Mutating a minibinder against a RinA family regulator

The target is a RinA family phage transcriptional regulator from Megamonas.

Target sequence: MTTIQDYQNKNKHDIKYYRKQMSKYLLTYNQIKEGIQFKEEDIKNLEKEYFEVCPAVHKINKSSSQWTIEDKRKYMADKIKAGIVIDKLHIKQIERCLSSISKDKYYDIIPLFYFEHNTIEAIAEKLFCDVITIYRNKKRLLDKMIVCYFGASSILE

Starting binder sequence: SGMSMSEQEARERSDRIIRIAYDIIKANEQLSADEQMALVVDAALKKGYEQDDAEDAVRQILAD

Predicted structure:
Amino acid sequence: MTTIQDYQNKNKHDIKYYRKQMSKYLLTYNQIKEGIQFKEEDIKNLEKEYFEVCPAVHKINKSSSQWTIEDKRKYMADKIKAGIVIDKLHIKQIERCLSSISKDKYYDIIPLFYFEHNTIEAIAEKLFCDVITIYRNKKRLLDKMIVCYFGASSILE
Amino acid sequence: SGMSMSEQEARERSDRIIRIAYDIIKANEQLSADEQMALVVDAALKKGYEQDDAEDAVRQILAD
């Protein structure tokens, strides 16, 4: 049975969950963007093959099995296109969250750490700050992005 | 300033626990993350910090 204590304990872990998710989104951001470009290339190649087969063969085939193969290729292309839409919406939401903190004095910590994979020490050196200052402001900025991405329900107190 | 005394004290306490964790982890980089966590928690408890705060500091430093 769920108790009030169980609900309170779940709320204590929600910030840690959101920090983990937001960090994952930021760390995978460039991979997802690159993957979109690969998927767009795959669609072009798949559609080019389909188009070239259609004109070259002029399928006056009475066999429905060949139409099924071509239908499967179109279905696969449409699934890839749908996946691209989802990926682009995800990227757009991350970029919106980045824009929401973009005027912060310590904004550069986020791209330097998550996109360029600098160590905290390298970032501290580049920004002329103590490493503790970098850790404090990285957490503060991440928490702002969490509210932007996940909404008011992400606020635990 | 725009920061109350209690907020300033919380910030300074948080900075101190992060400093403790950072110094211990950097002195023991060849140890596993679990061993580094144990060392930080032990040191922090001896200085009157809560275990959860020490663990959070370690996770913050060891995050990707």

Every structure and outcome here is a computed view of the interface, not a laboratory measurement.

Variant 1. Asp64Ile in the binder is predicted to be on par with the starting design, which remains the incumbent, the best design so far. Asp64, the binder's last residue, only grazes the target's Phe113, and isoleucine finds no lasting partner. Trading charge for hydrophobic bulk seems to offer nothing here.

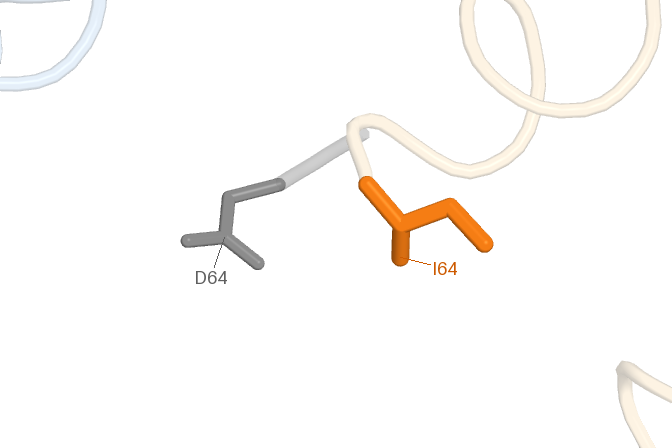
Asp64Ile, with the old binder overlaid on the new pose, the old side chain gray and the new one orange; target residues, otherwise blue, are too distant to appear. Only one of the repeated predictions is pictured each time, with dashes for its possible hydrogen bonds; only those that persist from model to model count as bonds in the text.

Variant 2. With Asp15Asn, predicted binding deteriorates versus the incumbent. Asp15, in the binder's first helix, rests against the target's Ile132 and forms a salt bridge with its Arg136. The variant cannot be placed reliably on the target. Asparagine keeps the size but drops the charge, which suggests that the salt bridge matters.

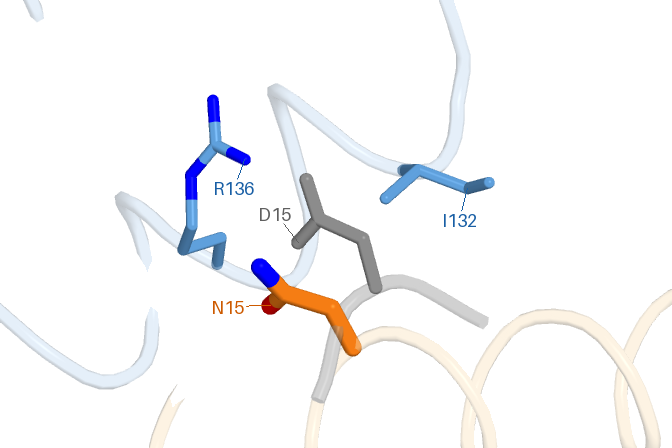
Asp15Asn beside the target's Ile132 and Arg136.

Variant 3. As modelled, Arg11Asp is a non-event for binding, and Arg11 stays. This first-helix arginine lies against the target's Arg136 despite their shared positive charge. Aspartate could in principle attract Arg136, but it makes no persistent contact. Relief from repulsion may simply offset the lost packing.

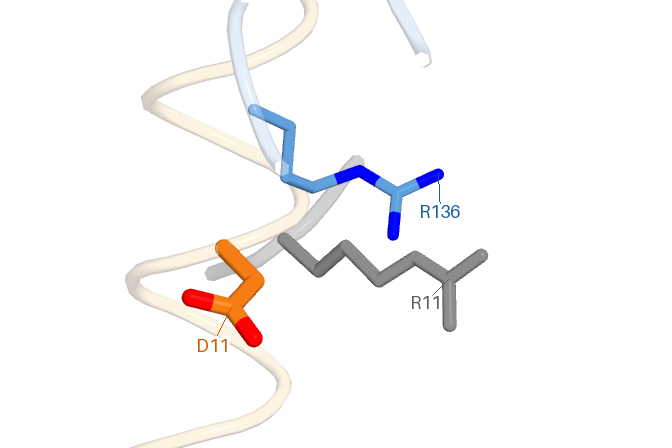
Arg11Asp with the target's Arg136.

Variant 4. Gln60Arg is predicted to make a poorer binder than the incumbent. From the binder's third helix, Gln60 hydrogen-bonds to the backbone of the target's Tyr135 and leans on both that residue and Lys139. The variant's binding mode is uncertain, but a longer, positive side chain plausibly suits neither the hydrogen bond nor the neighbouring lysine.

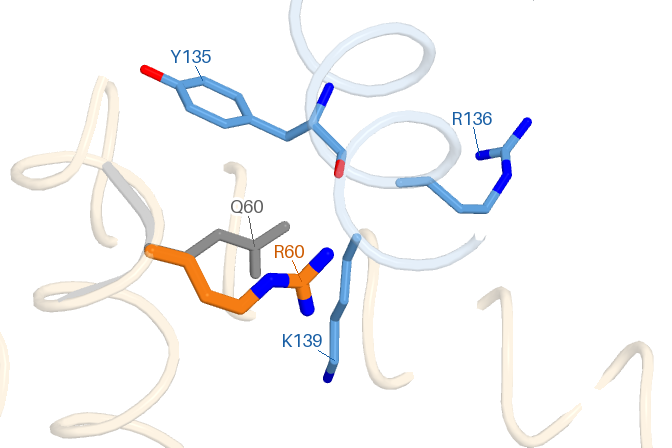
Gln60Arg overlaid on the earlier pose, with the target's Tyr135, Arg136 and Lys139.

Variant 5. With Ile61Asn, binding is expected to weaken. Ile61, also in the third helix, sits against the target's Tyr135, whereas the variant yields no dependable complex. An aromatic ring offers a broad nonpolar surface, which a hydrophobic side chain probably covers better than a polar amide does.

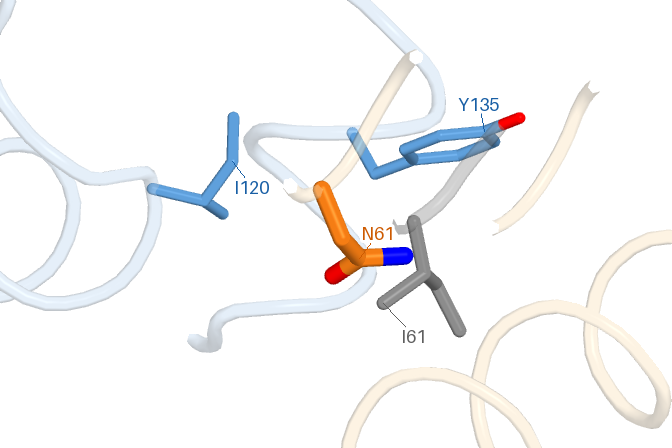
Ile61Asn near the target's Ile120 and Tyr135.

Variant 6. By prediction, Asp15Glu is a loss for binding. The aspartate touches the target's Ile132 and pairs with its Arg136; with glutamate, the binder's placement becomes unclear. This mutation keeps the charge and adds one methylene group. Taken with Asp15Asn, it implies that the position needs both a negative charge and a short reach.

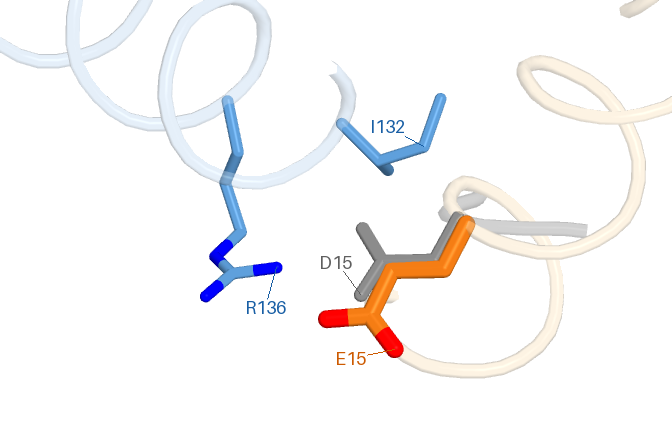
Asp15Glu superimposed on the earlier pose, with the target's Ile132 and Arg136.

Variant 7. Tyr22Ser is predicted to give a weaker binder than the incumbent. Tyr22, in the first helix, nestles against the target's Glu121, Val131 and Tyr135 and hydrogen-bonds to Glu121. No trustworthy pose emerges with serine. It retains a hydroxyl, but is presumably too short to reach the glutamate or replace the ring's packing.

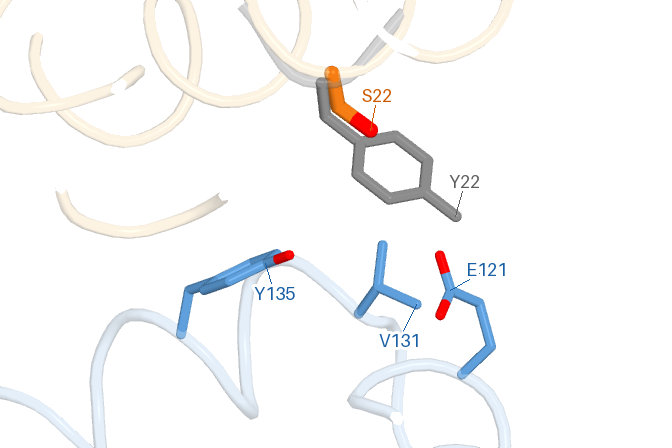
Tyr22Ser laid over the earlier pose, with the target's Glu121, Val131 and Tyr135.

Variant 8. With Tyr22Phe, computed binding declines. Phenylalanine keeps the ring but lacks the hydroxyl that can bond to the target's Glu121, and the complex becomes poorly defined. Read together, the two substitutions suggest that the binder needs both parts of tyrosine: a ring for packing and a hydroxyl at its tip.

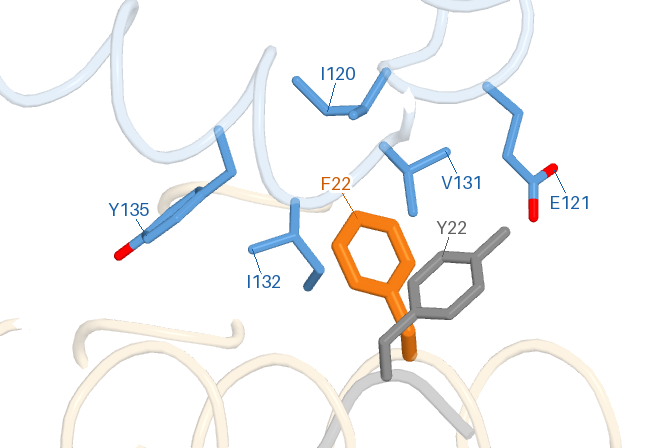
Tyr22Phe among the target's Ile120, Glu121, Val131, Ile132 and Tyr135.

Variant 9. As modelled, Asp64Pro is a gain for binding, and it becomes the incumbent. Where aspartate merely brushes the target's Phe113, the backbone of Pro64 hydrogen-bonds to the target's Ser23 and Tyr114. Elsewhere, the binder's Gln60 gives up its packing against the target's Tyr135. Proline restricts backbone rotation and may hold the chain end in place, which would explain why nonpolar isoleucine brings no such benefit.

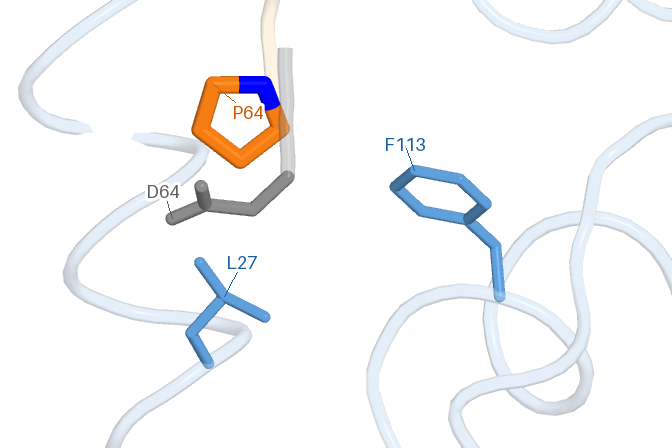
Asp64Pro with the target's Leu27 and Phe113.

Variant 10. Arg11Ala is expected to give a poorer binder than the new incumbent. Alanine removes the positive charge next to the target's Arg136, but also loses steady contact with the target. Aspartate loses that contact too, at no apparent cost in the starting design, so contacts alone do not explain the difference.

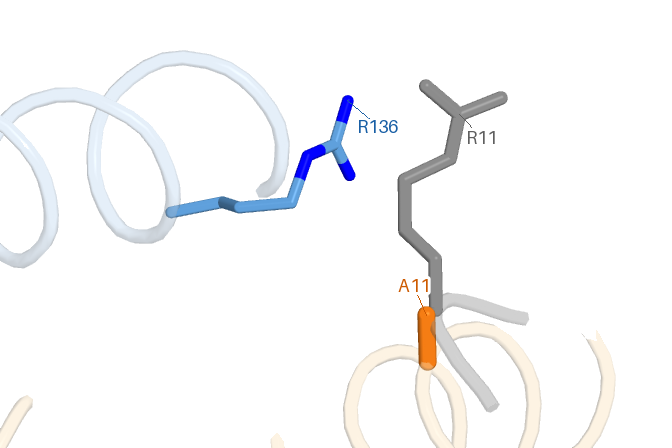
Arg11Ala with the target's Arg136.

Variant 11. With Glu50Asp, predicted binding deteriorates sharply. Glu50 lies in a binder loop and has no regular partner on the target, yet shortening it leaves the docking in doubt. The contacts give no explanation, though an effect on the binder's own fold is possible.

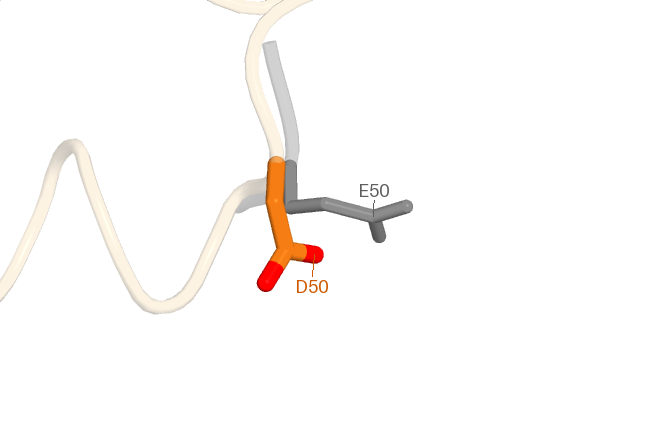
Glu50Asp overlaid on the earlier pose, with no target residue near enough to show.

Variant 12. By prediction, Pro64Gln is a large loss for binding. The incumbent's chain end bonds to the target's Ser23 and Tyr114, while the variant has no well-defined position. Glutamine has the backbone atoms to make the same bonds but is more flexible, which supports the idea that proline contributes through its shape.

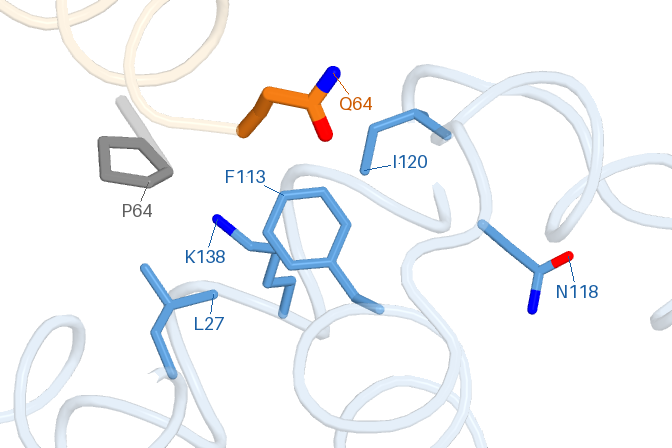
Pro64Gln superimposed on the earlier pose, with the target's Leu27, Phe113, Asn118, Ile120 and Lys138.

Variant 13. Lys26Tyr is predicted to make a far poorer binder than the incumbent. Lys26, one helical turn beyond the binder's Tyr22, forms a salt bridge with the target's Glu121. The variant's contacts cannot be read with confidence, but a bulky, neutral ring cannot supply that charge pairing, which is a probable cause.

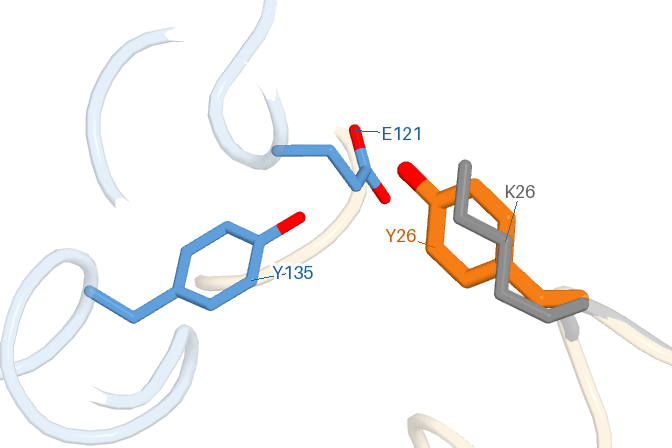
Lys26Tyr laid over the earlier pose, with the target's Glu121 and Tyr135.

Variant 14. With Tyr22Phe, now made alongside Pro64, expected binding falls steeply. Again the side chain loses its means of hydrogen-bonding to the target's Glu121, and again no reliable complex results. The added bonds at the chain end apparently cannot make up for the missing hydroxyl.

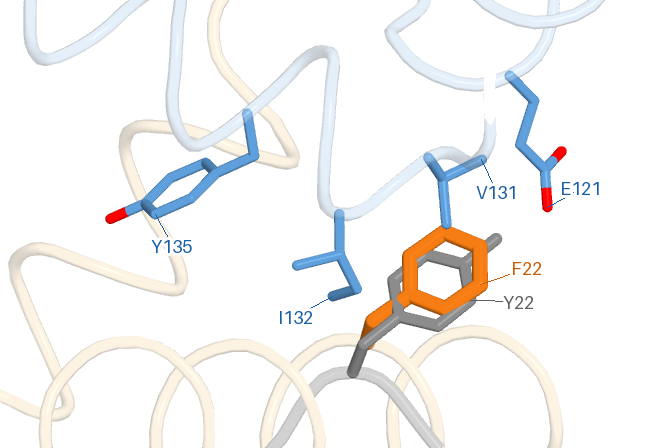
Tyr22Phe beside the target's Glu121, Val131, Ile132 and Tyr135.

Variant 15. As modelled, Ile18Leu is a large gain for binding, and it joins Pro64 in the incumbent. This first-helix position presses against the target's Ile132 both before and after, so no new partner accounts for the result. Leucine has the same size but branches one carbon farther from the backbone, which may improve the fit or stabilize the helix.

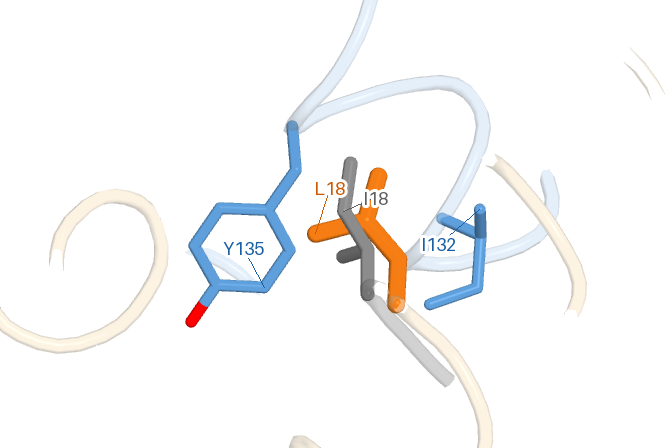
Ile18Leu with the target's Ile132 and Tyr135.

Variant 16. Gln60Lys is expected to give a far weaker binder than the incumbent. Gln60 still bonds to the backbone of the target's Tyr135 and touches its Lys139, whereas lysine leaves the binding mode unresolved. As with arginine, the probable lesson is that a positive side chain is a poor substitute for a neutral amide beside this basic patch.

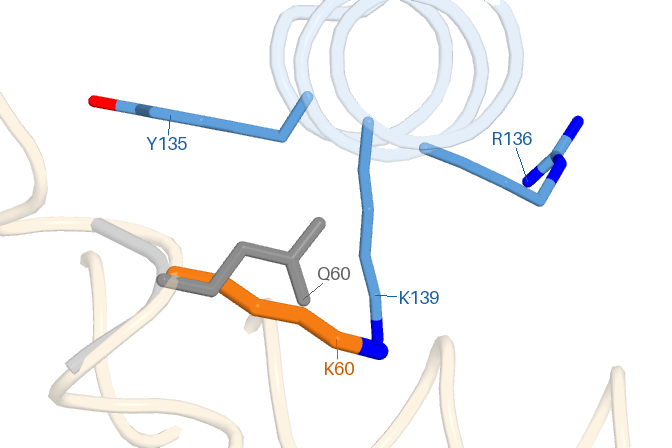
Gln60Lys overlaid on the earlier pose, with the target's Tyr135, Arg136 and Lys139.

Variant 17. With Arg59Glu, predicted binding improves over the incumbent, and the mutation is kept. Arg59, in the third helix, puts a positive charge close to the target's Lys16. Glutamate forms a salt bridge with that same lysine, so the benefit probably comes from turning repulsion into attraction.

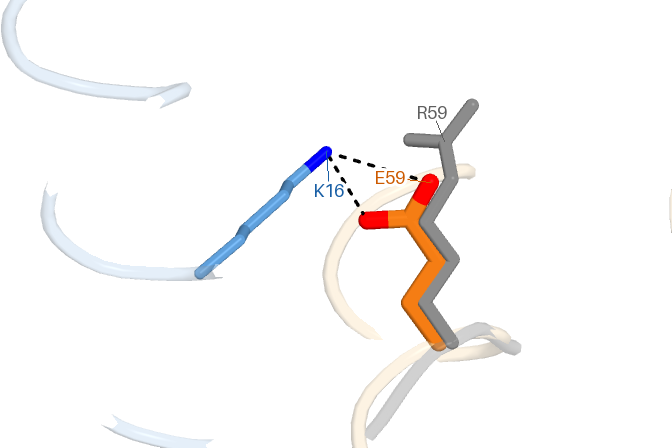
Arg59Glu with the target's Lys16.

The best design overall is Ile18Leu + Arg59Glu + Asp64Pro. It is predicted to bind far better than the start, and its interface is modelled with confidence.

Final binder sequence: SGMSMSEQEARERSDRILRIAYDIIKANEQLSADEQMALVVDAALKKGYEQDDAEDAVEQILAP

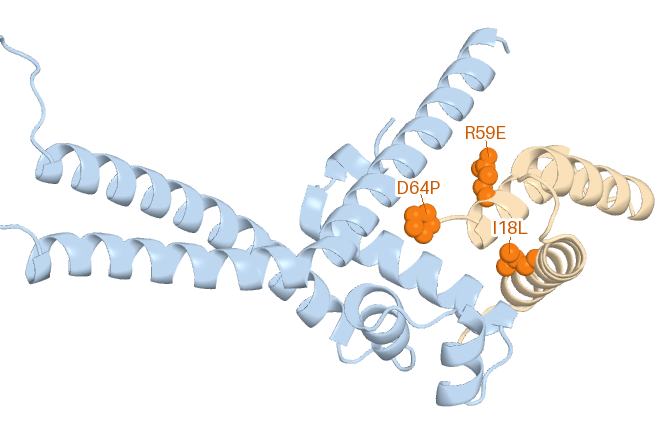
The whole final complex, with the target pale blue, the binder pale orange and the side chains changed by Ile18Leu + Arg59Glu + Asp64Pro as orange spheres.

Against this target, the predictions favor nonpolar packing surrounded by matched charges. On the binder's first helix, they favor leucine at 18 against the target's Ile132, and tyrosine at 22 to cover Val131 and Tyr135 while bonding to Glu121. The binder's Asp15, Arg19 and Lys26 pair with the target's Arg136, Asp130 and Glu121, respectively, although Arg19 is never varied.

On the third helix, they favor hydrophobic Ile61 against the target's Tyr135, neutral Gln60 at that tyrosine's backbone, and acidic Glu59 facing the target's Lys16. The binder's Asp56, also untested, pairs with the target's Lys16 at the start and its Lys12 at the end. Proline is preferred at 64, where the final backbone bonds to the target's Ser23, Tyr114 and Lys138.

The predictions disfavor neutralizing or lengthening the binder's Asp15, removing the ring or hydroxyl of Tyr22, and placing a positive charge at 60. They also count against alanine at 11, tyrosine at 26, asparagine at 61 and glutamine in place of Pro64, as well as shortening Glu50, even though it makes no lasting contact with the target.